Mutating a nanobody against a bacterial nucleotidyltransferase family protein

Target, a bacterial nucleotidyltransferase family protein: MKPAQTRHDVLDRLATNWSAIHARGVDRLGLFGSFARDDAHAHSDVDLLVYFRPDEKTYANLFELSERLKALLGRKVELVTPESVSGELLARILEEVTDIAGPPGTTSATC

Starting nanobody (both chains are numbered sequentially): EVQLVESGGGLVQAGGSLRLSCVASGITVSKSAFAWYRQPPGNERDWVATIYEEYIFYADSVKGRFTVSRDNAKNTLYLQMNSLEPEDTATYYCWDIINKIWGQGTLVTVSS

Here is the predicted structure of the unmutated complex.
């Protein structure tokens, strides 16, 4: 596909393809980095925080997810799991992360 | 309004223990991510620990001595500090990562 250009483009492609992503063992997916900040440029990677379901975190699933997302977004994709980074880096990622079609926010329980 | 209030700081002898509390209001601790930071006198804030869902991380300098936990019923985050050393002297802050809220801090002084 053509390279994704904007934060909105990335979020839209991921949301539209969520069923296929979820079927590969992904429980939640978050966007961070330059696309999350909406300051990406022509050579920016797409940075994603990935949460696998416990029984589905395998090297095969990670590799296949990476290749599928690269094709979907037309860009290099950096996949990060919470346990693959330091706790200090995870804190900084979580400061800017935007969730994609994962579990909805649960703070508005009465809606 | 959203607030984080730290407590439990004080003066303790080297080798001693303290438990810090961070009480949240206006947010639910189980639905956010938190970090403990500390600011030694005259220095910048240093990362101490992160807790997010089942993931808990510690700085190398405190690993094995400090433990983070949550009590969702009391809407409170804890930092259990054991085997304290003078180098642990600092003002300790809790940080709500998602909502971007700092507590006001609690001073810990470890004497030799």
């Amino acid at each position: 596909m053509k390279p994704a250009q904007t934060r909105h483009d990335v979020l839209d492609r991921l949301a539209t393809n969520w069923s296929a992503i979820h079927a590969r063992g992904v429980d939640r997916l978050g966007l961070f980095g330059s696309f999350a900040r909406d300051d990406a440029h022509a050579h920016s990677d797409v940075d994603l925080l990935v949460y696998f379901r416990p029984d589905e975190k395998t090297y095969a699933n990670l590799f296949e997810l990476s290749e599928r997302l690269k094709a979907l977004l037309g860009r290099k994709v950096e996949l990060v799991t919470p346990e693959s980074v330091s706790g200090e880096l995870l804190a900084r990622i979580l400061e800017e992360v935007t969730d994609i079609a994962g579990p909805p926010g649960t703070t508005s329980a009465t809606c | 309004e959203v607030q984080l209030v730290e407590s439990g700081g004080g003066l303790v002898q080297a080798g001693g223990s303290l438990r810090l509390s961070c009480v949240a209001s206006g947010i639910t601790v189980s639905k956010s991510a938190f970090a403990w930071y500390r600011q030694p006198p005259g220095n910048e804030r240093d990362w101490v620990a992160t807790i997010y869902e089942e993931y808990i991380f510690y700085a190398d300098s405190v690993k094995g001595r400090f433990t983070v936990s949550r009590d969702n019923a009391k809407n409170t985050l804890y930092l259990q500090m054991n085997s304290l050393e003078p180098e642990d002297t600092a003002t300790y802050y809790c940080w709500d990562i998602i909502n971007k809220i700092w507590g006001q801090g609690t001073l810990v002084t470890v004497s030799s």

Every structure and effect described here is a computer prediction, and none has been confirmed by experiment.

1. Is the Tyr52Val/Phe57Trp nanobody predicted to bind less well than the starting design, our first template? Result: Yes, weaker binding is predicted. In the binder's CDR2, Tyr52 hydrogen-bonds to target Arg28 and Tyr51 and lies against Tyr51 and Leu94, while Phe57 rests on target Glu83, Gly87 and Leu90. Valine cannot make those hydrogen bonds, and tryptophan needs more room. The variant has no reliable pose, and either mutation could be responsible.

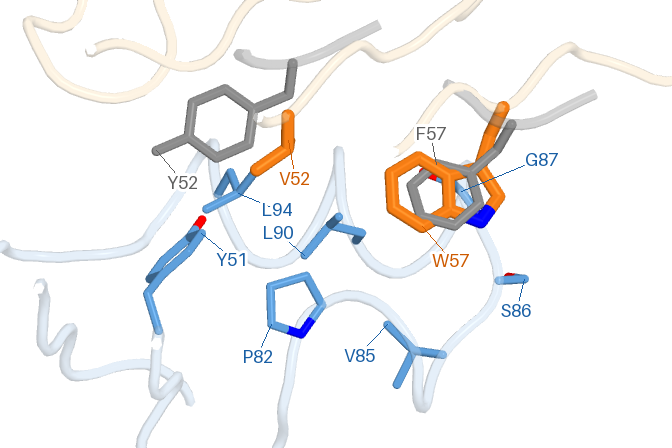
Tyr52Val/Phe57Trp near target Tyr51, Gly87, Leu90 and Leu94, with old side chains in gray, new ones in orange and target residues in blue. In every panel, a dashed line is a polar contact in that particular model; a bond that most other predictions lack is treated as absent in the text.

2. What is the predicted binding outcome of Tyr52Leu/Ile97Leu? Result: A reduction. Leucine keeps position 52 hydrophobic but removes its ring and hydroxyl. In CDR3, Ile97 sits against Ala91, Leu94 and Glu95 on a target helix, and leucine branches at a different carbon. Lost hydrogen bonds or a poorer fit might matter, but the complex is too uncertain to tell.

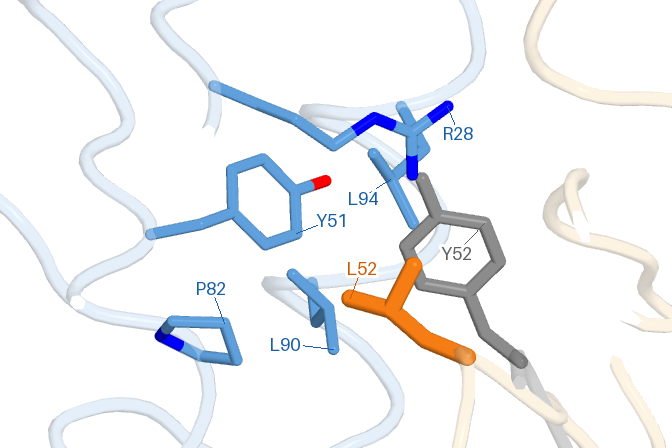
Tyr52Leu beside target Arg28, Tyr51, Leu90 and Leu94.

3. How would you describe the impact of Glu53Gln/Tyr55Glu on binding? Result: Negative, most likely. In CDR2, Glu53 forms a salt bridge with target Arg28, and Tyr55 lies on Pro82 in a target loop. The mutations remove both the bridging charge and the ring, and put an acid near target Glu83. Any of these could hurt, and no dependable pose emerges.

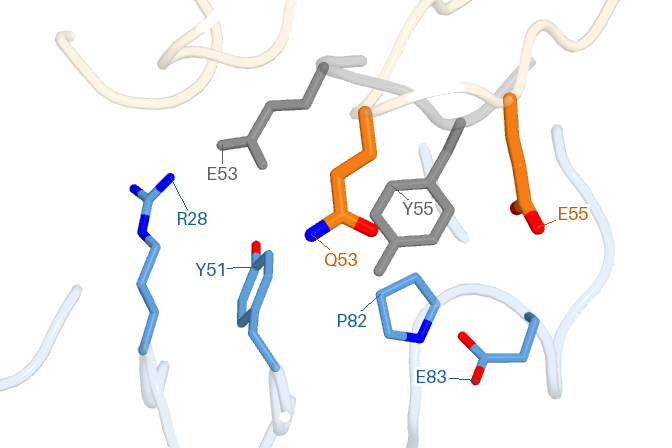
Glu53Gln/Tyr55Glu with target Arg28, Tyr51, Pro82 and Glu83.

4. Consider Tyr52Arg/Phe57Ser. Is it expected to raise, lower or preserve binding? Result: It lowers predicted binding. Two rings that cover nonpolar target surface, including Leu94 and Leu90, give way to polar side chains. Arginine also brings a positive charge toward target Arg28, which may be unfavorable. The binder's placement is uncertain, so this remains an inference.

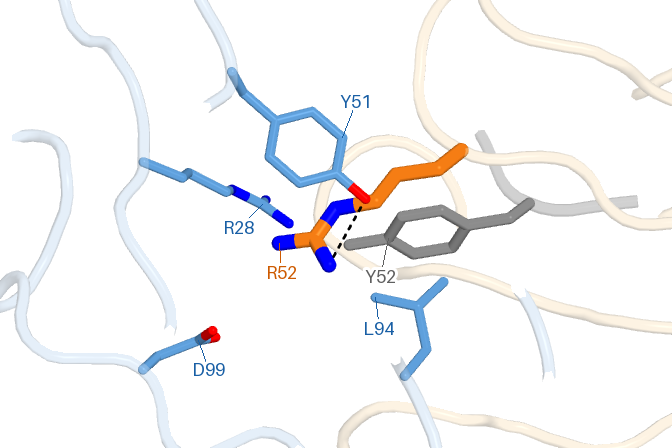
Tyr52Arg among target Arg28, Tyr51, Leu94 and Asp99.

5. Is it true that Tyr55Asn would leave binding unaffected? Result: No, binding is predicted to drop. This single mutation replaces the ring lying on target Pro82 with a small polar amide, and the model no longer settles on a pose. Aromatic faces pair well with proline rings, so that contact is plausibly what asparagine fails to supply.

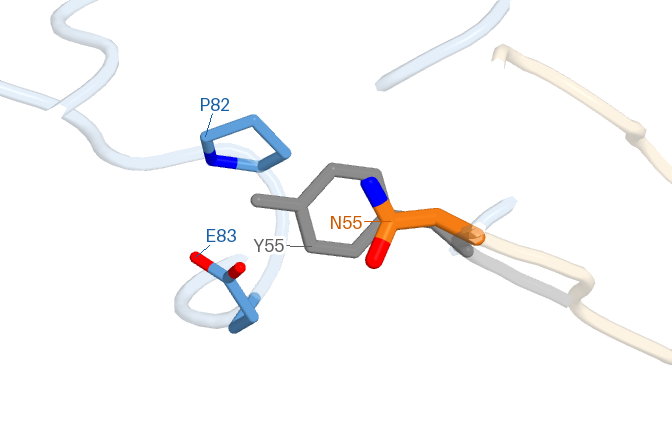
Tyr55Asn next to target Pro82 and Glu83.

6. Is the interaction with the target likely to be reinforced by Tyr55Trp? Result: Yes, it is likely reinforced. Tryptophan keeps the contact with target Pro82 and also reaches target Tyr51. Its broader ring probably covers this patch better, outweighing the loss of packing between binder Ile98 and target Leu94. Tyr55Trp enters the template.

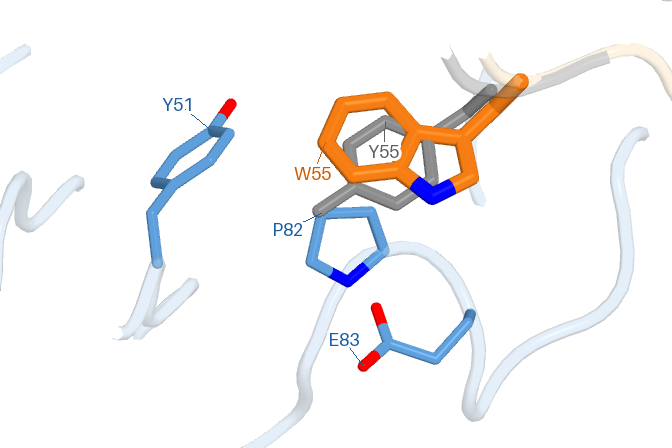
Tyr55Trp alongside target Tyr51, Pro82 and Glu83.

7. Is the Glu53Pro/Phe57Leu variant expected to bind less well than the new template? Result: Yes, much weaker binding is expected. Proline cannot form the salt bridge to target Arg28 and restricts the CDR2 backbone. Leucine replaces the ring that now rests on target Gly87 and Leu90. No trustworthy pose is found, and the two effects cannot be separated.

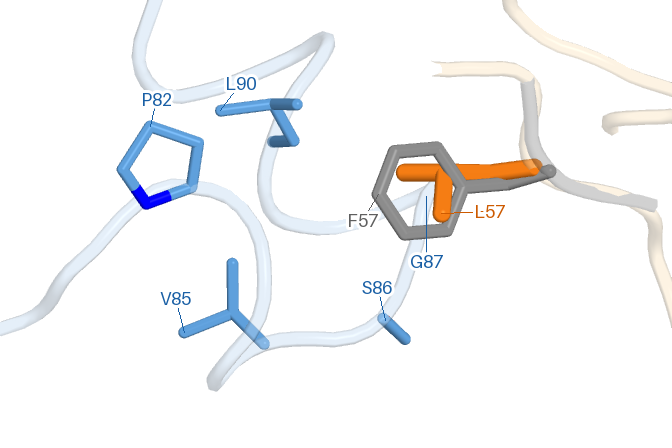
Phe57Leu, overlaid on the template's pose, near target Pro82, Gly87 and Leu90.

8. What does the prediction give for binding with Phe57Asp/Trp95Phe? Result: An improvement. Asp57 gives up the contact with target Leu90 but stays against Gly87 and hydrogen-bonds to its backbone. Glycine has no side chain, which leaves its backbone accessible to a short polar partner. In CDR3, Phe95 still touches target Glu95, without the hydrogen bond tryptophan made. Elsewhere, binder Tyr52 regains a hydrogen bond to target Arg28, while binder Trp55 and Lys100 pick up packing against target Glu83 and Glu95, respectively. The gain belongs to the pair, and both mutations join the template.

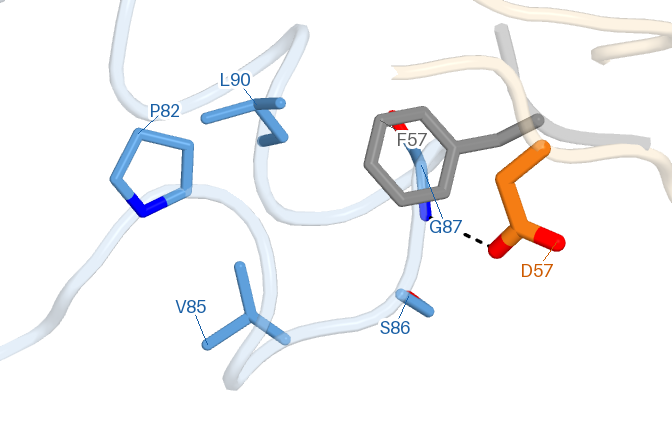
Phe57Asp beside target Ser86, Gly87 and Leu90.

9. How would you describe the effect of Ile97Phe on binding? Result: Strongly negative, most likely. Phenylalanine touches the same target residues as isoleucine: Ala91, Leu94 and Glu95. Around it, however, the interface shifts. The binder's Tyr52 loses its hydrogen bond to target Arg28, and its Phe95 leaves target Glu95. New contacts form from binder Thr50 to target Leu90, and from binder Glu53 and Glu54 to target Tyr51. The bulkier ring may force a less favorable seating on the helix.

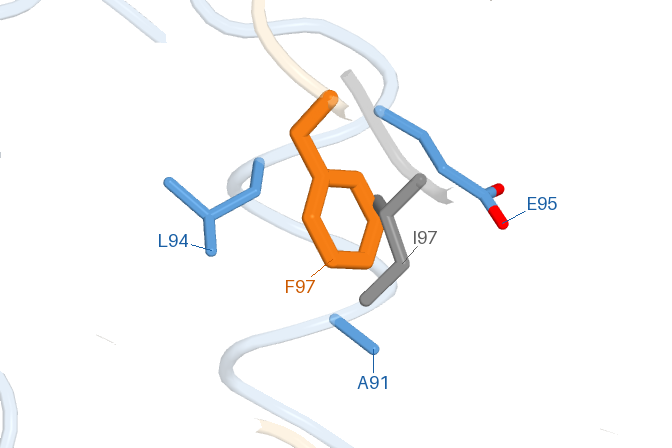
Ile97Phe against target Ala91, Leu94 and Glu95.

10. Consider Glu53Pro/Asp57Glu. Should it raise, lower or preserve binding? Result: It lowers predicted binding sharply. Proline again removes the charge that pairs with target Arg28. Glutamate keeps the charge of Asp57 but adds a carbon, which may misplace the group that bonds to the backbone of target Gly87. The pose is unresolved, and either mutation could account for the drop.

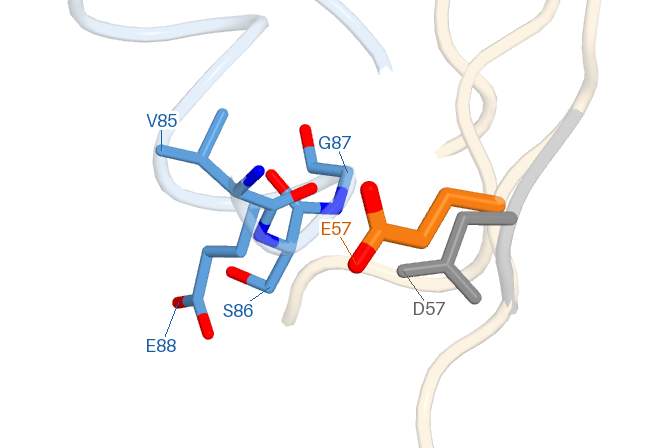
Asp57Glu, superimposed on the template's pose, near target Ser86, Gly87 and Glu88.

11. Is it true that Asp57Glu/Lys100Val would make no difference to binding? Result: No, a steep drop is predicted. In CDR3, Lys100 lies along target Glu95 and hydrogen-bonds to its backbone. Valine lacks both the reach and the positive charge of lysine. The variant has no reliable pose, and since Asp57Glu is again part of a pair, its own cost stays unknown.

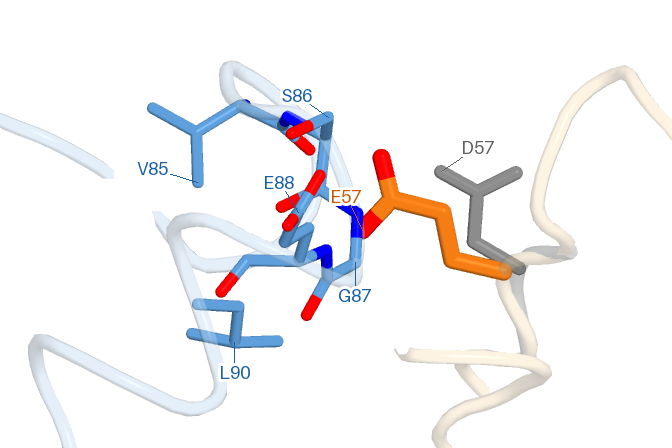
Asp57Glu, placed on the template's pose, with target Gly87, Glu88 and Leu90.

12. Is Thr50Arg likely to strengthen the interaction? Result: No, it is likely undermined, and severely. The CDR2 residue Thr50 sits against target Gly87 and hydrogen-bonds to its backbone. Such a close approach probably leaves little room for a long, charged arginine, although the model offers no firm pose to confirm crowding.

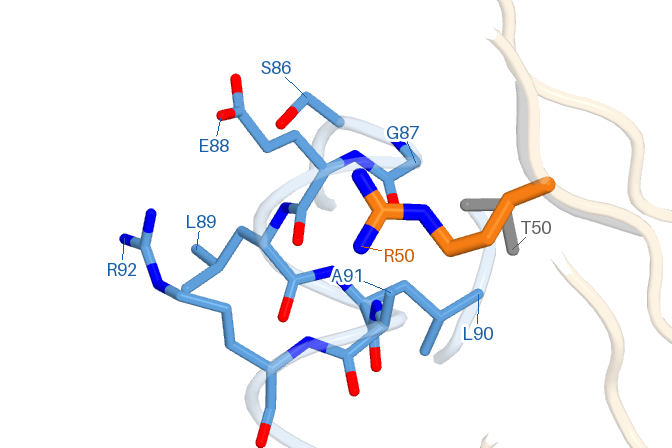
Thr50Arg, laid onto the template's pose, near target Gly87, Glu88, Leu90 and Ala91.

13. Is the Asp57Gln variant predicted to bind less well than the template? Result: Yes, far weaker binding is predicted. This mutation alone leaves the binder without a dependable pose. Glutamine can form hydrogen bonds, but it is longer than aspartate and uncharged. Aspartate's length, its charge or both seem to suit the site beside target Gly87.

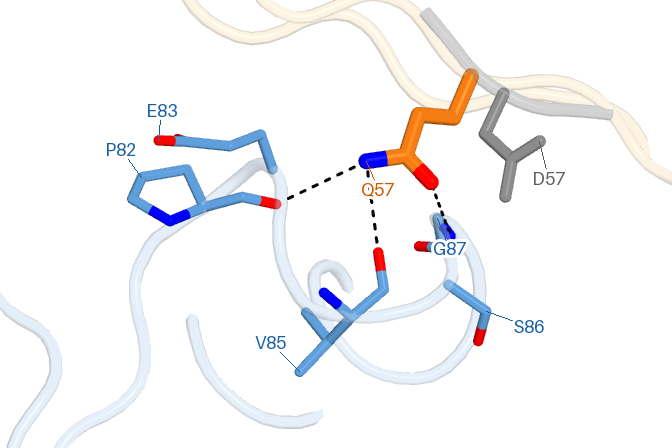
Asp57Gln near target Pro82, Ser86 and Gly87.

14. What is the expected binding outcome of Trp55Phe/Ile97Val? Result: A reduction. Trp55 lies on target Pro82 and Glu83, whereas Phe55 leaves Pro82 and touches Glu83, Gly87 and Leu90. Val97 keeps isoleucine's target partners, Ala91, Leu94 and Glu95, with one carbon fewer. Uncovering the proline fits the earlier results at position 55, but looser packing by valine could also contribute.

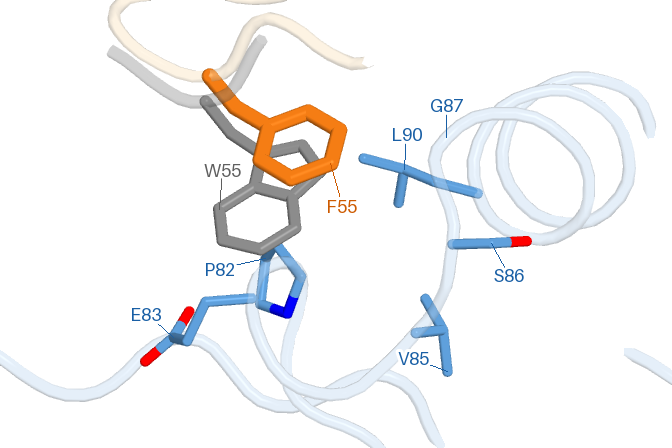
Trp55Phe with target Pro82, Glu83, Gly87 and Leu90.

15. How would you describe the impact of Trp55Gly on binding? Result: Strongly negative, most likely. Glycine removes the entire side chain that covers target Pro82 and Glu83, and it may also loosen CDR2. No convincing pose remains. Together with the asparagine and tryptophan single mutations, this suggests that position 55 needs a broad ring.

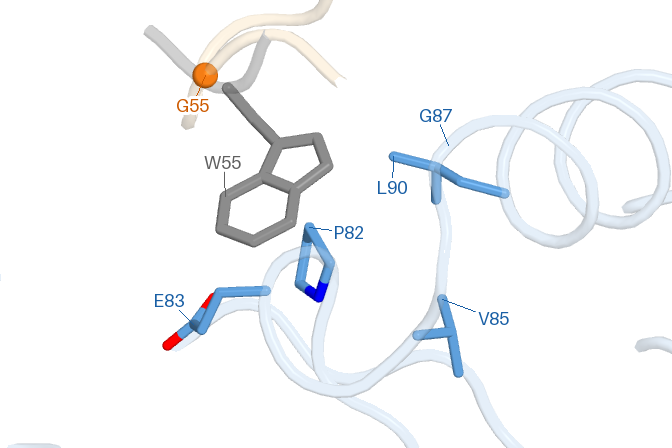
Trp55Gly, overlaid on the template's pose, near target Pro82 and Glu83.

16. Consider Tyr52His/Ile98Tyr. Is it predicted to raise, lower or preserve binding? Result: It raises predicted binding. His52 trades tyrosine's hydrogen bond to target Arg28 for one to target Tyr51, keeps the contact with Leu94 and adds Leu90. In CDR3, Ile98 only grazes target Leu94, whereas Tyr98 rests against it. Better coverage of these leucines may explain the gain, though neither mutation is tested alone. Both are carried into the template.

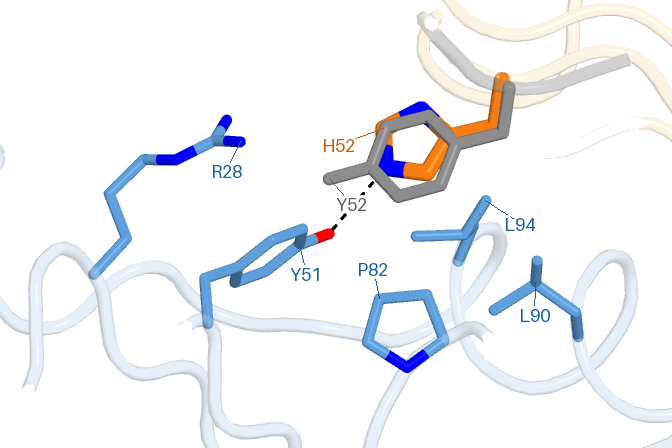
Tyr52His among target Arg28, Tyr51, Leu90 and Leu94.

17. Is it true that Asp57Gln/Lys100Arg would leave binding unchanged? Result: No, binding is predicted to fall. Gln57 keeps aspartate's contacts with target Gly87 and adds a hydrogen bond to the backbone of target Pro82. Arg100 reproduces lysine's packing and backbone bond at target Glu95. The contacts therefore do not explain the loss. Step 13 points toward glutamine, but it used an earlier template, and arginine may play a part.

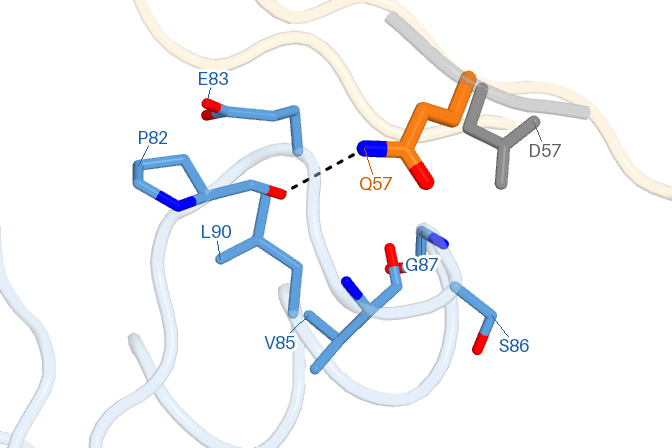
Asp57Gln beside target Pro82, Gly87 and Leu90.

18. Is the interaction likely to be reinforced by His52Asp? Result: No, it is likely undermined by a wide margin. Asp52 still hydrogen-bonds to target Tyr51, now packs against it too, and touches Leu94. It loses Leu90, however, and binder Trp55 loses a hydrogen bond to target Glu83. A small charged group is probably a poor substitute for a ring beside the leucines, even with the bond to Tyr51 intact.

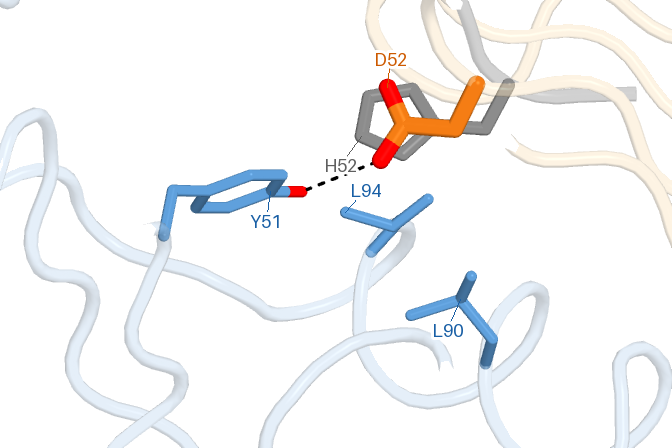
His52Asp with target Tyr51, Leu90 and Leu94.

The best design overall is the template from step 16, which carries Tyr52His/Tyr55Trp/Phe57Asp/Trp95Phe/Ile98Tyr. Its interface is modelled with confidence, and it is predicted to bind far better than the starting nanobody.

Final sequence: EVQLVESGGGLVQAGGSLRLSCVASGITVSKSAFAWYRQPPGNERDWVATIHEEWIDYADSVKGRFTVSRDNAKNTLYLQMNSLEPEDTATYYCFDIYNKIWGQGTLVTVSS

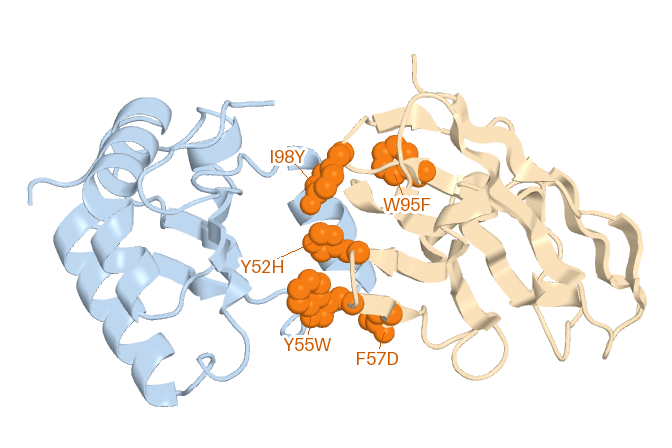
The whole final complex, with the target in pale blue, the binder in pale orange and the side chains that differ from the start as orange spheres.

What does this target want from a binder? Around target Gly87, the predictions favor short polar side chains that bond to the backbone: binder Thr50 and Asp57. The framework residue Trp47, never mutated, lies alongside on target Gly87 and Glu88. Farther along the helix, target Ala91 and Leu94 suit the compact, branched Ile97. The favored design also covers target Leu94 with Tyr98 and meets target Glu95 with Phe95 and Lys100, though none of these three is tested by itself.

Beside the helix, the predictions favor a broad aromatic, Trp55, over target Pro82, Glu83 and Tyr51. At binder position 52 they favor a ring that can hydrogen-bond while covering the target's leucines, as histidine does. Glu53 supplies the salt bridge to target Arg28, and every variant lacking it fares worse, always with a second mutation present.

The predictions argue against arginine at binder position 50, aspartate at 52, small side chains at 55, glutamine in place of Asp57 and phenylalanine at 97. They give no support to proline at 53, glutamate at 57 or aliphatic residues at 52, which appear only in pairs. Keeping a contact or adding a hydrogen bond does not ensure better predicted binding: the side chain's size and chemistry must also suit its patch of the target.